# Interface changes in a nanobody against a COQ10 START domain protein

The binder covers a largely aromatic surface of the coenzyme Q-binding protein COQ10 START domain-containing protein from Saccharomycetales, formed by a helical stretch and the neighbouring strands and loops.

Target sequence: MLKSAGRPRALHLSGLLRQSEQSYTLTKKFNHPQYLMYQLISQVDKYHEFIPYCTESFVRARDDHGQPLVAGLRVGFQQFDEEFTCDLQCKQPELIVARSITHSLFKFLETRWTVHTLDDEHCKAVLNLRYEFKNELYNQLSSFFATKVANLMFRSFEKRAFEVAQGKLSDN

Starting nanobody (VHH, 116 residues): QVQLQESGGGLVQAGGSLRLSCVASGRLSSDFVMVWFRQAPGKERKFVAAIQDGDTDYAESVKGRFTISRDNAKNTVHLQMNSLKPEDTAVYYCHSFNLMEGVEYWGKGTQVTVSS

Folding the sequences together gives this model.
Amino acid sequence: MLKSAGRPRALHLSGLLRQSEQSYTLTKKFNHPQYLMYQLISQVDKYHEFIPYCTESFVRARDDHGQPLVAGLRVGFQQFDEEFTCDLQCKQPELIVARSITHSLFKFLETRWTVHTLDDEHCKAVLNLRYEFKNELYNQLSSFFATKVANLMFRSFEKRAFEVAQGKLSDN
Amino acid sequence: QVQLQESGGGLVQAGGSLRLSCVASGRLSSDFVMVWFRQAPGKERKFVAAIQDGDTDYAESVKGRFTISRDNAKNTVHLQMNSLKPEDTAVYYCHSFNLMEGVEYWGKGTQVTVSS
Repeated sequence: MLKSAGRPRALHLSGLLRQSEQSYTLTKKFNHPQYLMYQLISQVDKYHEFIPYCTESFVRARDDHGQPLVAGLRVGFQQFDEEFTCDLQCKQPELIVARSITHSLFKFLETRWTVHTLDDEHCKAVLNLRYEFKNELYNQLSSFFATKVANLMFRSFEKRAFEVAQGKLSDN
Repeated sequence: QVQLQESGGGLVQAGGSLRLSCVASGRLSSDFVMVWFRQAPGKERKFVAAIQDGDTDYAESVKGRFTISRDNAKNTVHLQMNSLKPEDTAVYYCHSFNLMEGVEYWGKGTQVTVSS
């Protein structure tokens, strides 16, 4: 399955419908093992190598096990140029959570990646997006932004995983 | 630099239909989100419908009654409004944006009035 899930949570459910927070869950099965997909998702400093529109990417702090704690990227297209910096919480090989520190588009942005092993060569990645735009009009759109971000990331990671798998075979 | 021009508004009786059009003066890529908003007198501007690259979304109040479509060859977006209600009375604005480019455009609006 995966329907576009993602309805604004708090709202249709109670008298709290005025909350502008958006929350969406999107899922992808990859033909690659958990450790590889976790590696690609957590290596934020490599994003500029394969994520469309990502012109710079960096990790500014790491924990004692080498996992990113503070990381970010710069998005550029024509005259648009914006930097996003996040605090991260990682639990290798299954969880990466990034919470925005600042940026011009959102009041807040949080991504949570969970990677589940299906078998030796397949995994399932679950992306949870929570956000609220500073521009209240855009918070009225339902799932456009979540779907666009998720599809971009899924395709980019899938392509990168394929390239890495081919390179591993070549090294032998 | 790109101008949006709405047309097709007017006065219609409840239960009737109208078709709004929005023409862009220059080409907008498929990555642009094309949106209709509306603003009733004394109220906030509210989302009606959006389309991006074939995907559509609608405000709950218009689902099943309104249909958004896009003709990329003519740089035009349409809003087919059926089963109109007095509550649909508003100025309807065409809006287009691309967050990756940091660009947005607004039309001047077209009045829709639905009488009882």

Numbering is sequential along each chain and follows no antibody scheme. Initially, the binder's framework meets target L137, Q140 and L141, CDR1 and CDR2 lie against target F144, and CDR3 spans from target Y138 and F145 to Y53, V75 and F77.

All structures and binding outcomes are computed, with no experimental support. Each mutant is made from and compared with the template, the best design at that point.

## F97D

Binder F97, in CDR3, rests against target Y138, L141 and F145. With aspartate here, predicted affinity falls, and the template is kept. The mutant has no reliable pose, but the loss plausibly comes from putting a small, charged side chain on a hydrophobic patch.

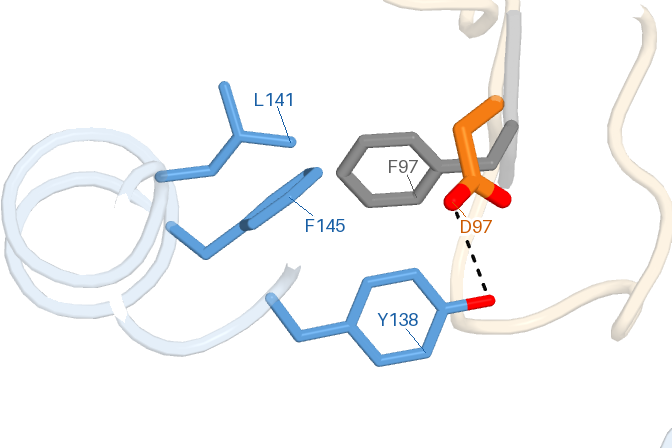
F97D beside target Y138, L141 and F145, with the old side chain gray, the new one orange and target residues blue. Each close-up shows one of several predicted models, with close polar atoms joined by dashes; only those that persist from model to model count as bonds in the text.

## E104L

Binder E104, in CDR3, hydrogen-bonds to target Y138. Against the template, E104L is predicted to lose on binding and is dropped. Its placement is uncertain, although leucine's inability to accept that hydrogen bond may contribute.

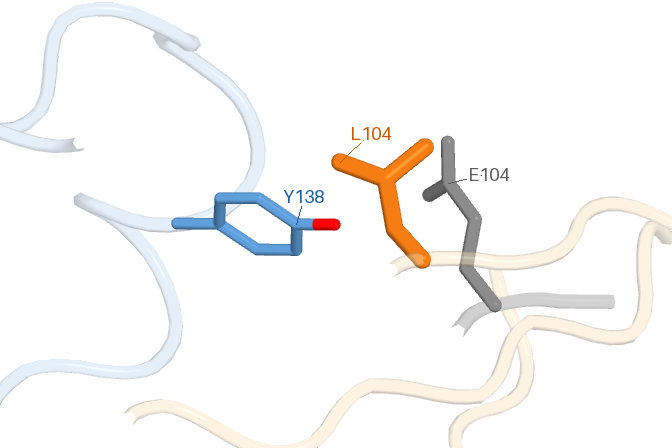
E104L beside target Y138.

## M100W+E104W

In CDR3, binder M100 contacts target Y53 and V75, while binder E104 bonds to target Y138. The computed effect of two tryptophans is neutral for binding, so the template stands.

W100 reaches target Y53, K148, V149 and L152, and W104 lies against target Y138 without the hydrogen bond. Binder L99 loses target F133, Y138 and F145, so gains and losses may cancel.

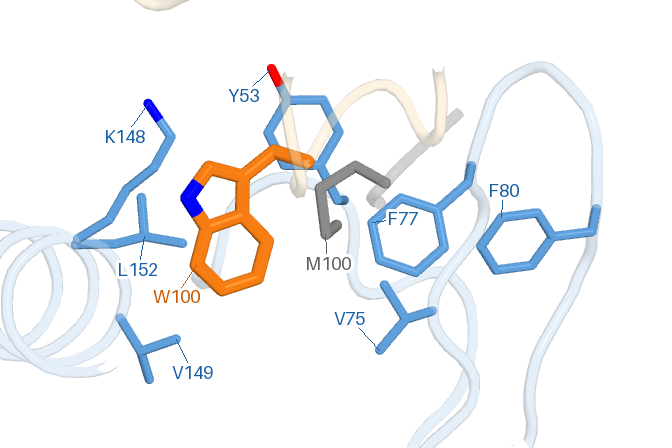
M100W among target Y53, V75, K148, V149 and L152.

## D57A

Binder D57, in CDR2, hydrogen-bonds to the backbone and side chain of target S142 and contacts target F144. Predicted affinity is compromised by D57A, which is set aside. No dependable pose emerges, but alanine's side chain cannot make either bond, a likely cost.

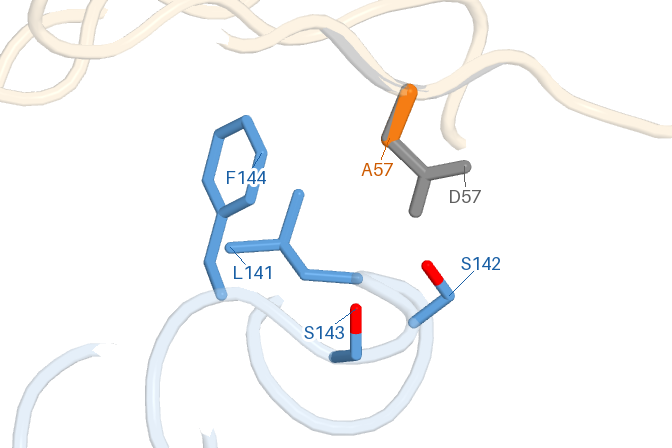
D57A laid onto the template's pose, near target S142 and F144.

## I51V+D55T

Binder I51 and D55, both in CDR2, only graze target F144. When both changes enter the binder, modelled affinity drops, and neither is kept. Without a trustworthy pose, the contacts do not explain the loss.

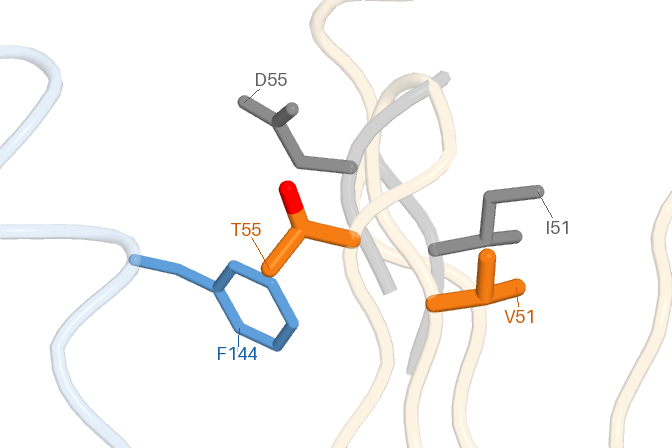
I51V+D55T near target F144.

## I51L

Binder I51, at the fringe of target F144, now changes alone. I51L is expected to tie with the template, which is retained. The pose is unresolved, but a similar side chain at a marginal contact plausibly matters little.

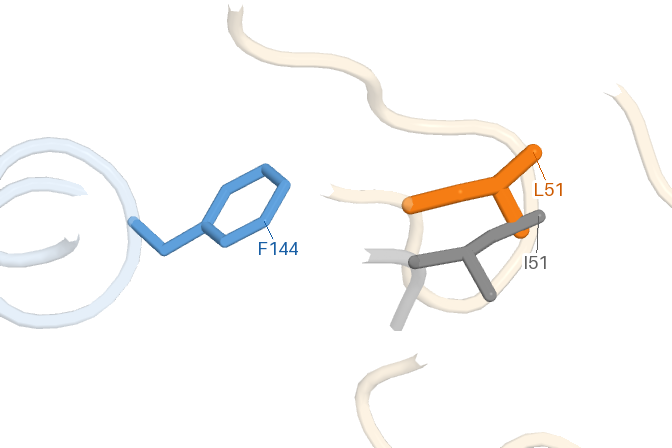
I51L near target F144.

## I51N+E101D

Binder I51 skims target F144, and binder E101, in CDR3, leans on target F77. The pair's predicted effect on binding is neutral, and it is not adopted. Neither new residue can be placed with confidence, though the tie suggests that position 51 need not be hydrophobic.

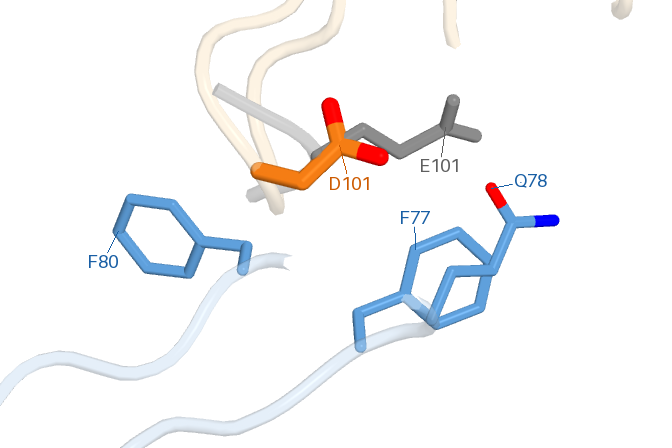
E101D laid onto the template's pose, near target F77, Q78 and F80.

## T56I+D57Q

In CDR2, binder T56 brushes target F144, while binder D57 contacts that ring and bonds to target S142. Computed affinity is compromised, leaving the template in place. The pose is uncertain. Removing D57 is a plausible cause, given D57A, but T56I may also contribute.

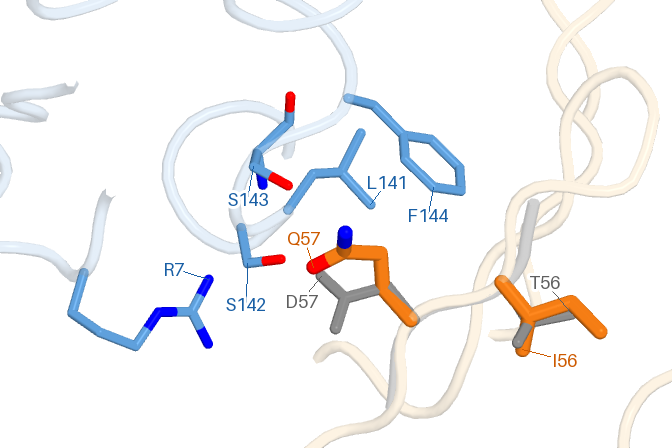
T56I+D57Q laid onto the template's pose, near target S142, S143 and F144.

## D31F

Binder D31, in CDR1, makes only glancing contact with target Y53. With phenylalanine here, predicted affinity rises, and this mutant becomes the template.

F31 packs against target Y53 and F77, whose rings probably suit an aromatic partner better than a carboxylate. Elsewhere, binder Q52 gains a hydrogen bond to target K148, and binder L99 leaves target Y138.

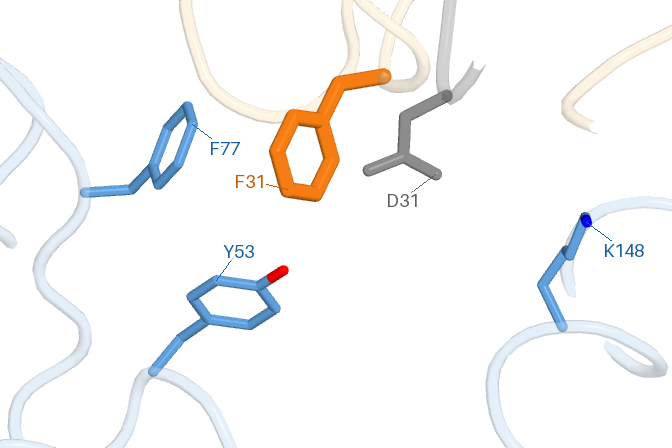
D31F with target Y53, F77 and K148.

## E101V

In this template, binder E101 scarcely reaches target F77 and Q78. E101V is predicted to win on binding by a large margin and is carried forward.

The pose shifts, and V101 settles on target V75. Binder G102 gains a backbone hydrogen bond to target S104 and binder V103 meets target F80, although binder V33 loses target F144. Exchanging a charge for a compact hydrophobic group probably lets CDR3 seat better on the target's strands.

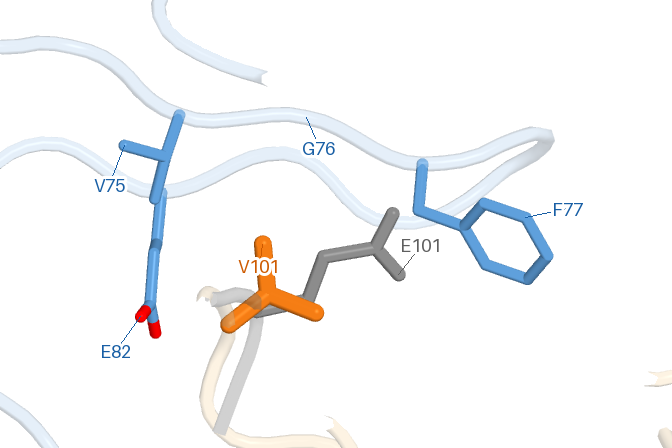
E101V with the old binder laid onto the new pose, near target V75, G76, F77 and E82.

## D55E

Binder D55 now contacts target F144 and forms a salt bridge with target K148. Lengthening it to glutamate is neutral for modelled binding, so aspartate stays.

E55 keeps the salt bridge and lies along target K148 instead of F144, while binder Q52 loses its bond to that lysine. The preserved charge pair may explain the tie.

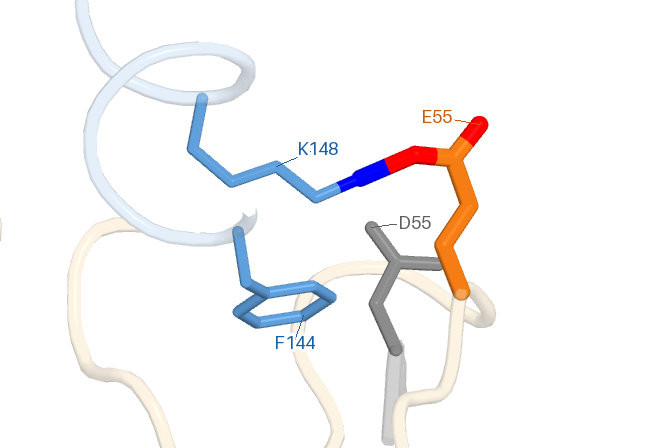
D55E beside target F144 and K148.

## V101T

Binder V101 sits on target V75. Predicted affinity is compromised by V101T, and valine is retained.

T101 touches target Y53, V75 and G76 and makes a backbone hydrogen bond to target S104, so the contacts alone do not explain the loss. Threonine resembles valine in shape, and burying its hydroxyl may be costly.

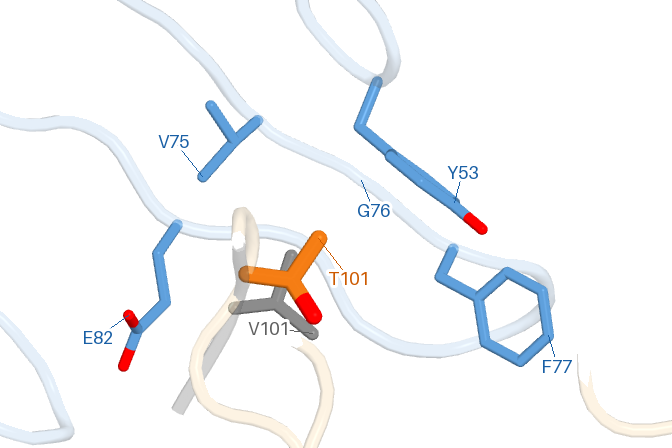
V101T among target Y53, V75 and G76.

## S29F+L99F

Binder S29, in CDR1, hydrogen-bonds to target Y53 and touches target F77, while binder L99, in CDR3, contacts target F145. With both phenylalanines, computed affinity rises, and the pair joins the template.

F29 lies on target F77 and Q78, and F99 on target F133, F144 and F145. Binder F31 gains target F80 and binder V33 regains target F144. Broader aromatic packing seems to outweigh the hydrogen bonds lost from binder S29 and Q52, though neither change can be credited alone.

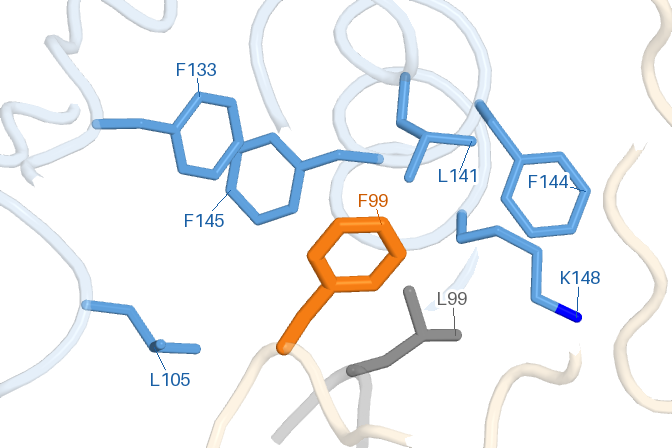
L99F among target L105, F133, F144 and F145.

## F97V

Binder F97 now contacts target Y138 and L141. Against the template, F97V is a predicted tie and is not kept.

V97 holds only target Y138. Binder F29, F31 and F99 gain target F80, K148 and L105, respectively. Meanwhile, binder F31 loses target F77 and F80, and binder F47 loses its backbone bond to target Q140. Valine may be tolerated because, unlike aspartate, it is nonpolar, although the two are tested on different templates.

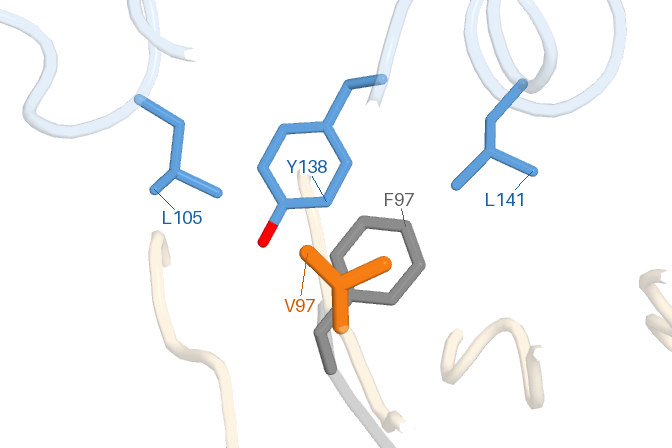
F97V with target L105, Y138 and L141.

## M100Y

Binder M100 rests on target V75 and makes a backbone hydrogen bond to target H103. The expected effect of tyrosine on binding is neutral, and methionine stays.

Y100 keeps the backbone bond and moves onto target Y53 and V149, apparently trading one packing surface for a comparable one.

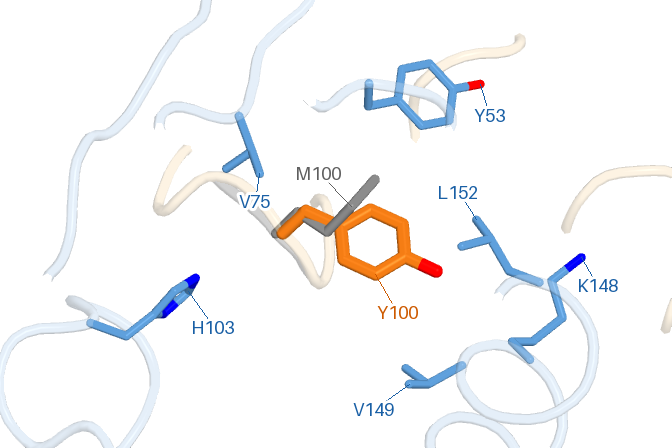
M100Y with target Y53, V75, H103 and V149.

## F99Y+E104Y

Binder F99 nestles among target F133, F144 and F145, and binder E104 bonds to target Y138. Predicted affinity is severely compromised, and the pair is discarded.

Y99 keeps target F145 but shifts to K148 and V149, while Y104 hardly reaches target Y138. Binder F31 trades target F77 and F80 for L152, and binder F32 also loses target F80. A hydroxyl in the phenylalanine cluster, the missing hydrogen bond and the disturbed CDR1 could all contribute.

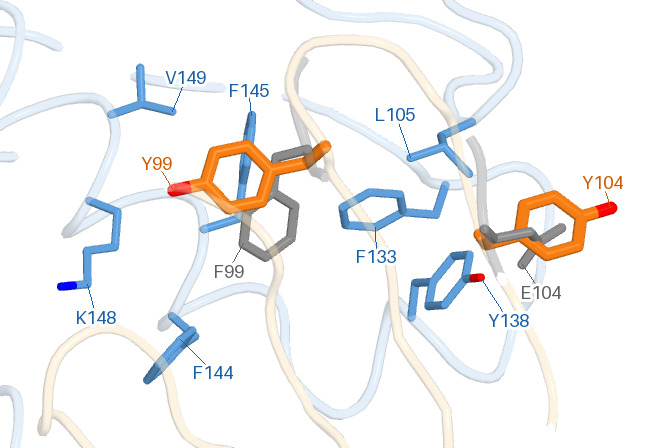
F99Y+E104Y with target F133, Y138, F144, F145, K148 and V149.

## V103I+E104T

In CDR3, binder V103 contacts target F80, and binder E104 bonds to target Y138. With these changes, modelled affinity falls, and the template is unchanged.

I103 still meets target F80, but T104 only grazes target L105 and Y138. Binder F31 loses target F80, and binder F99 loses target F133. Threonine may be too short for the hydrogen bond, though isoleucine's extra bulk could also matter.

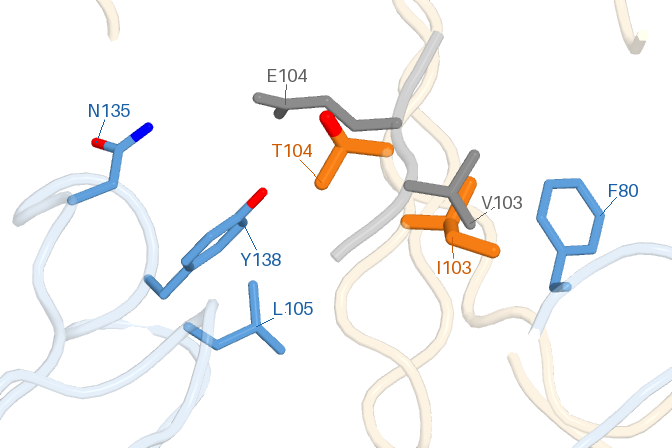
V103I+E104T with target F80, L105, N135 and Y138.

## S30D+M100Y

Binder S30, in CDR1, lightly touches target Y53, while binder M100 engages target V75 and H103. Predicted affinity is essentially unaltered, and neither change is adopted.

D30 remains peripheral. Y100 contacts target V75 and F145 without the backbone bond to H103, and binder V33 loses target F144. The exchanges appear to balance.

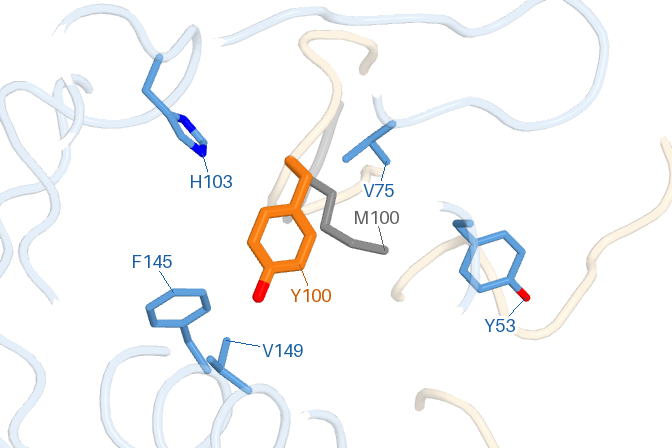
M100Y with target V75, H103 and F145.

## The design with S29F+D31F+L99F+E101V

The best design overall carries S29F+D31F+L99F+E101V. It is predicted to bind far better than the starting nanobody, and its interface is modelled with confidence.

Final sequence: QVQLQESGGGLVQAGGSLRLSCVASGRLFSFFVMVWFRQAPGKERKFVAAIQDGDTDYAESVKGRFTISRDNAKNTVHLQMNSLKPEDTAVYYCHSFNFMVGVEYWGKGTQVTVSS

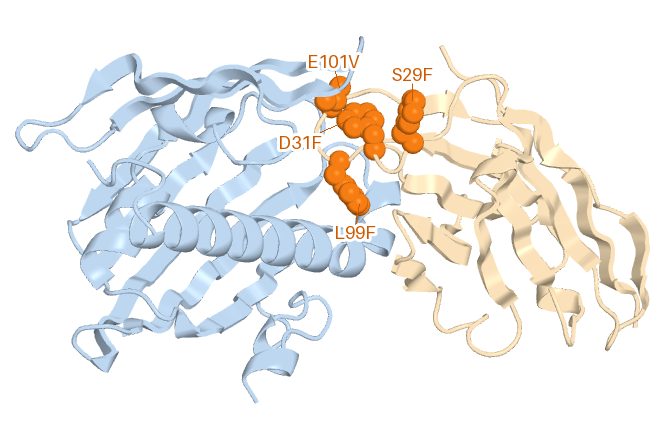
The final complex, with the target pale blue, the binder pale orange and side chains that differ from the start as orange spheres.

## What the predictions favor against this target

The predictions favor hydrophobic side chains in CDR1 and CDR3. The largest gain comes from valine at binder position 101, which ends up against target V75, F80, D81 and E82. Phenylalanine is favored at binder position 31, facing target Y53, F77 and F80, and jointly at positions 29 and 99, facing target F77 and the F133, F144 and F145 cluster, respectively. The binder's framework residues F37, F47 and W106 cover target L137, Q140 and L141 but are untested.

Some acidic residues are worth keeping. Binder E104 bonds to target Y138, and every mutant replacing it loses predicted affinity except M100W+E104W, which ties. Binder D57 is favored in the starting pose, although its bonds to target S142 are absent from the final one. Either acid at binder position 55 pairs with target K148.

Binder position 100 accepts methionine or a large aromatic residue, and position 97 accepts phenylalanine or valine. The predictions argue against aspartate at 97, glutamate or threonine at 101, and the combination of tyrosines at 99 and 104.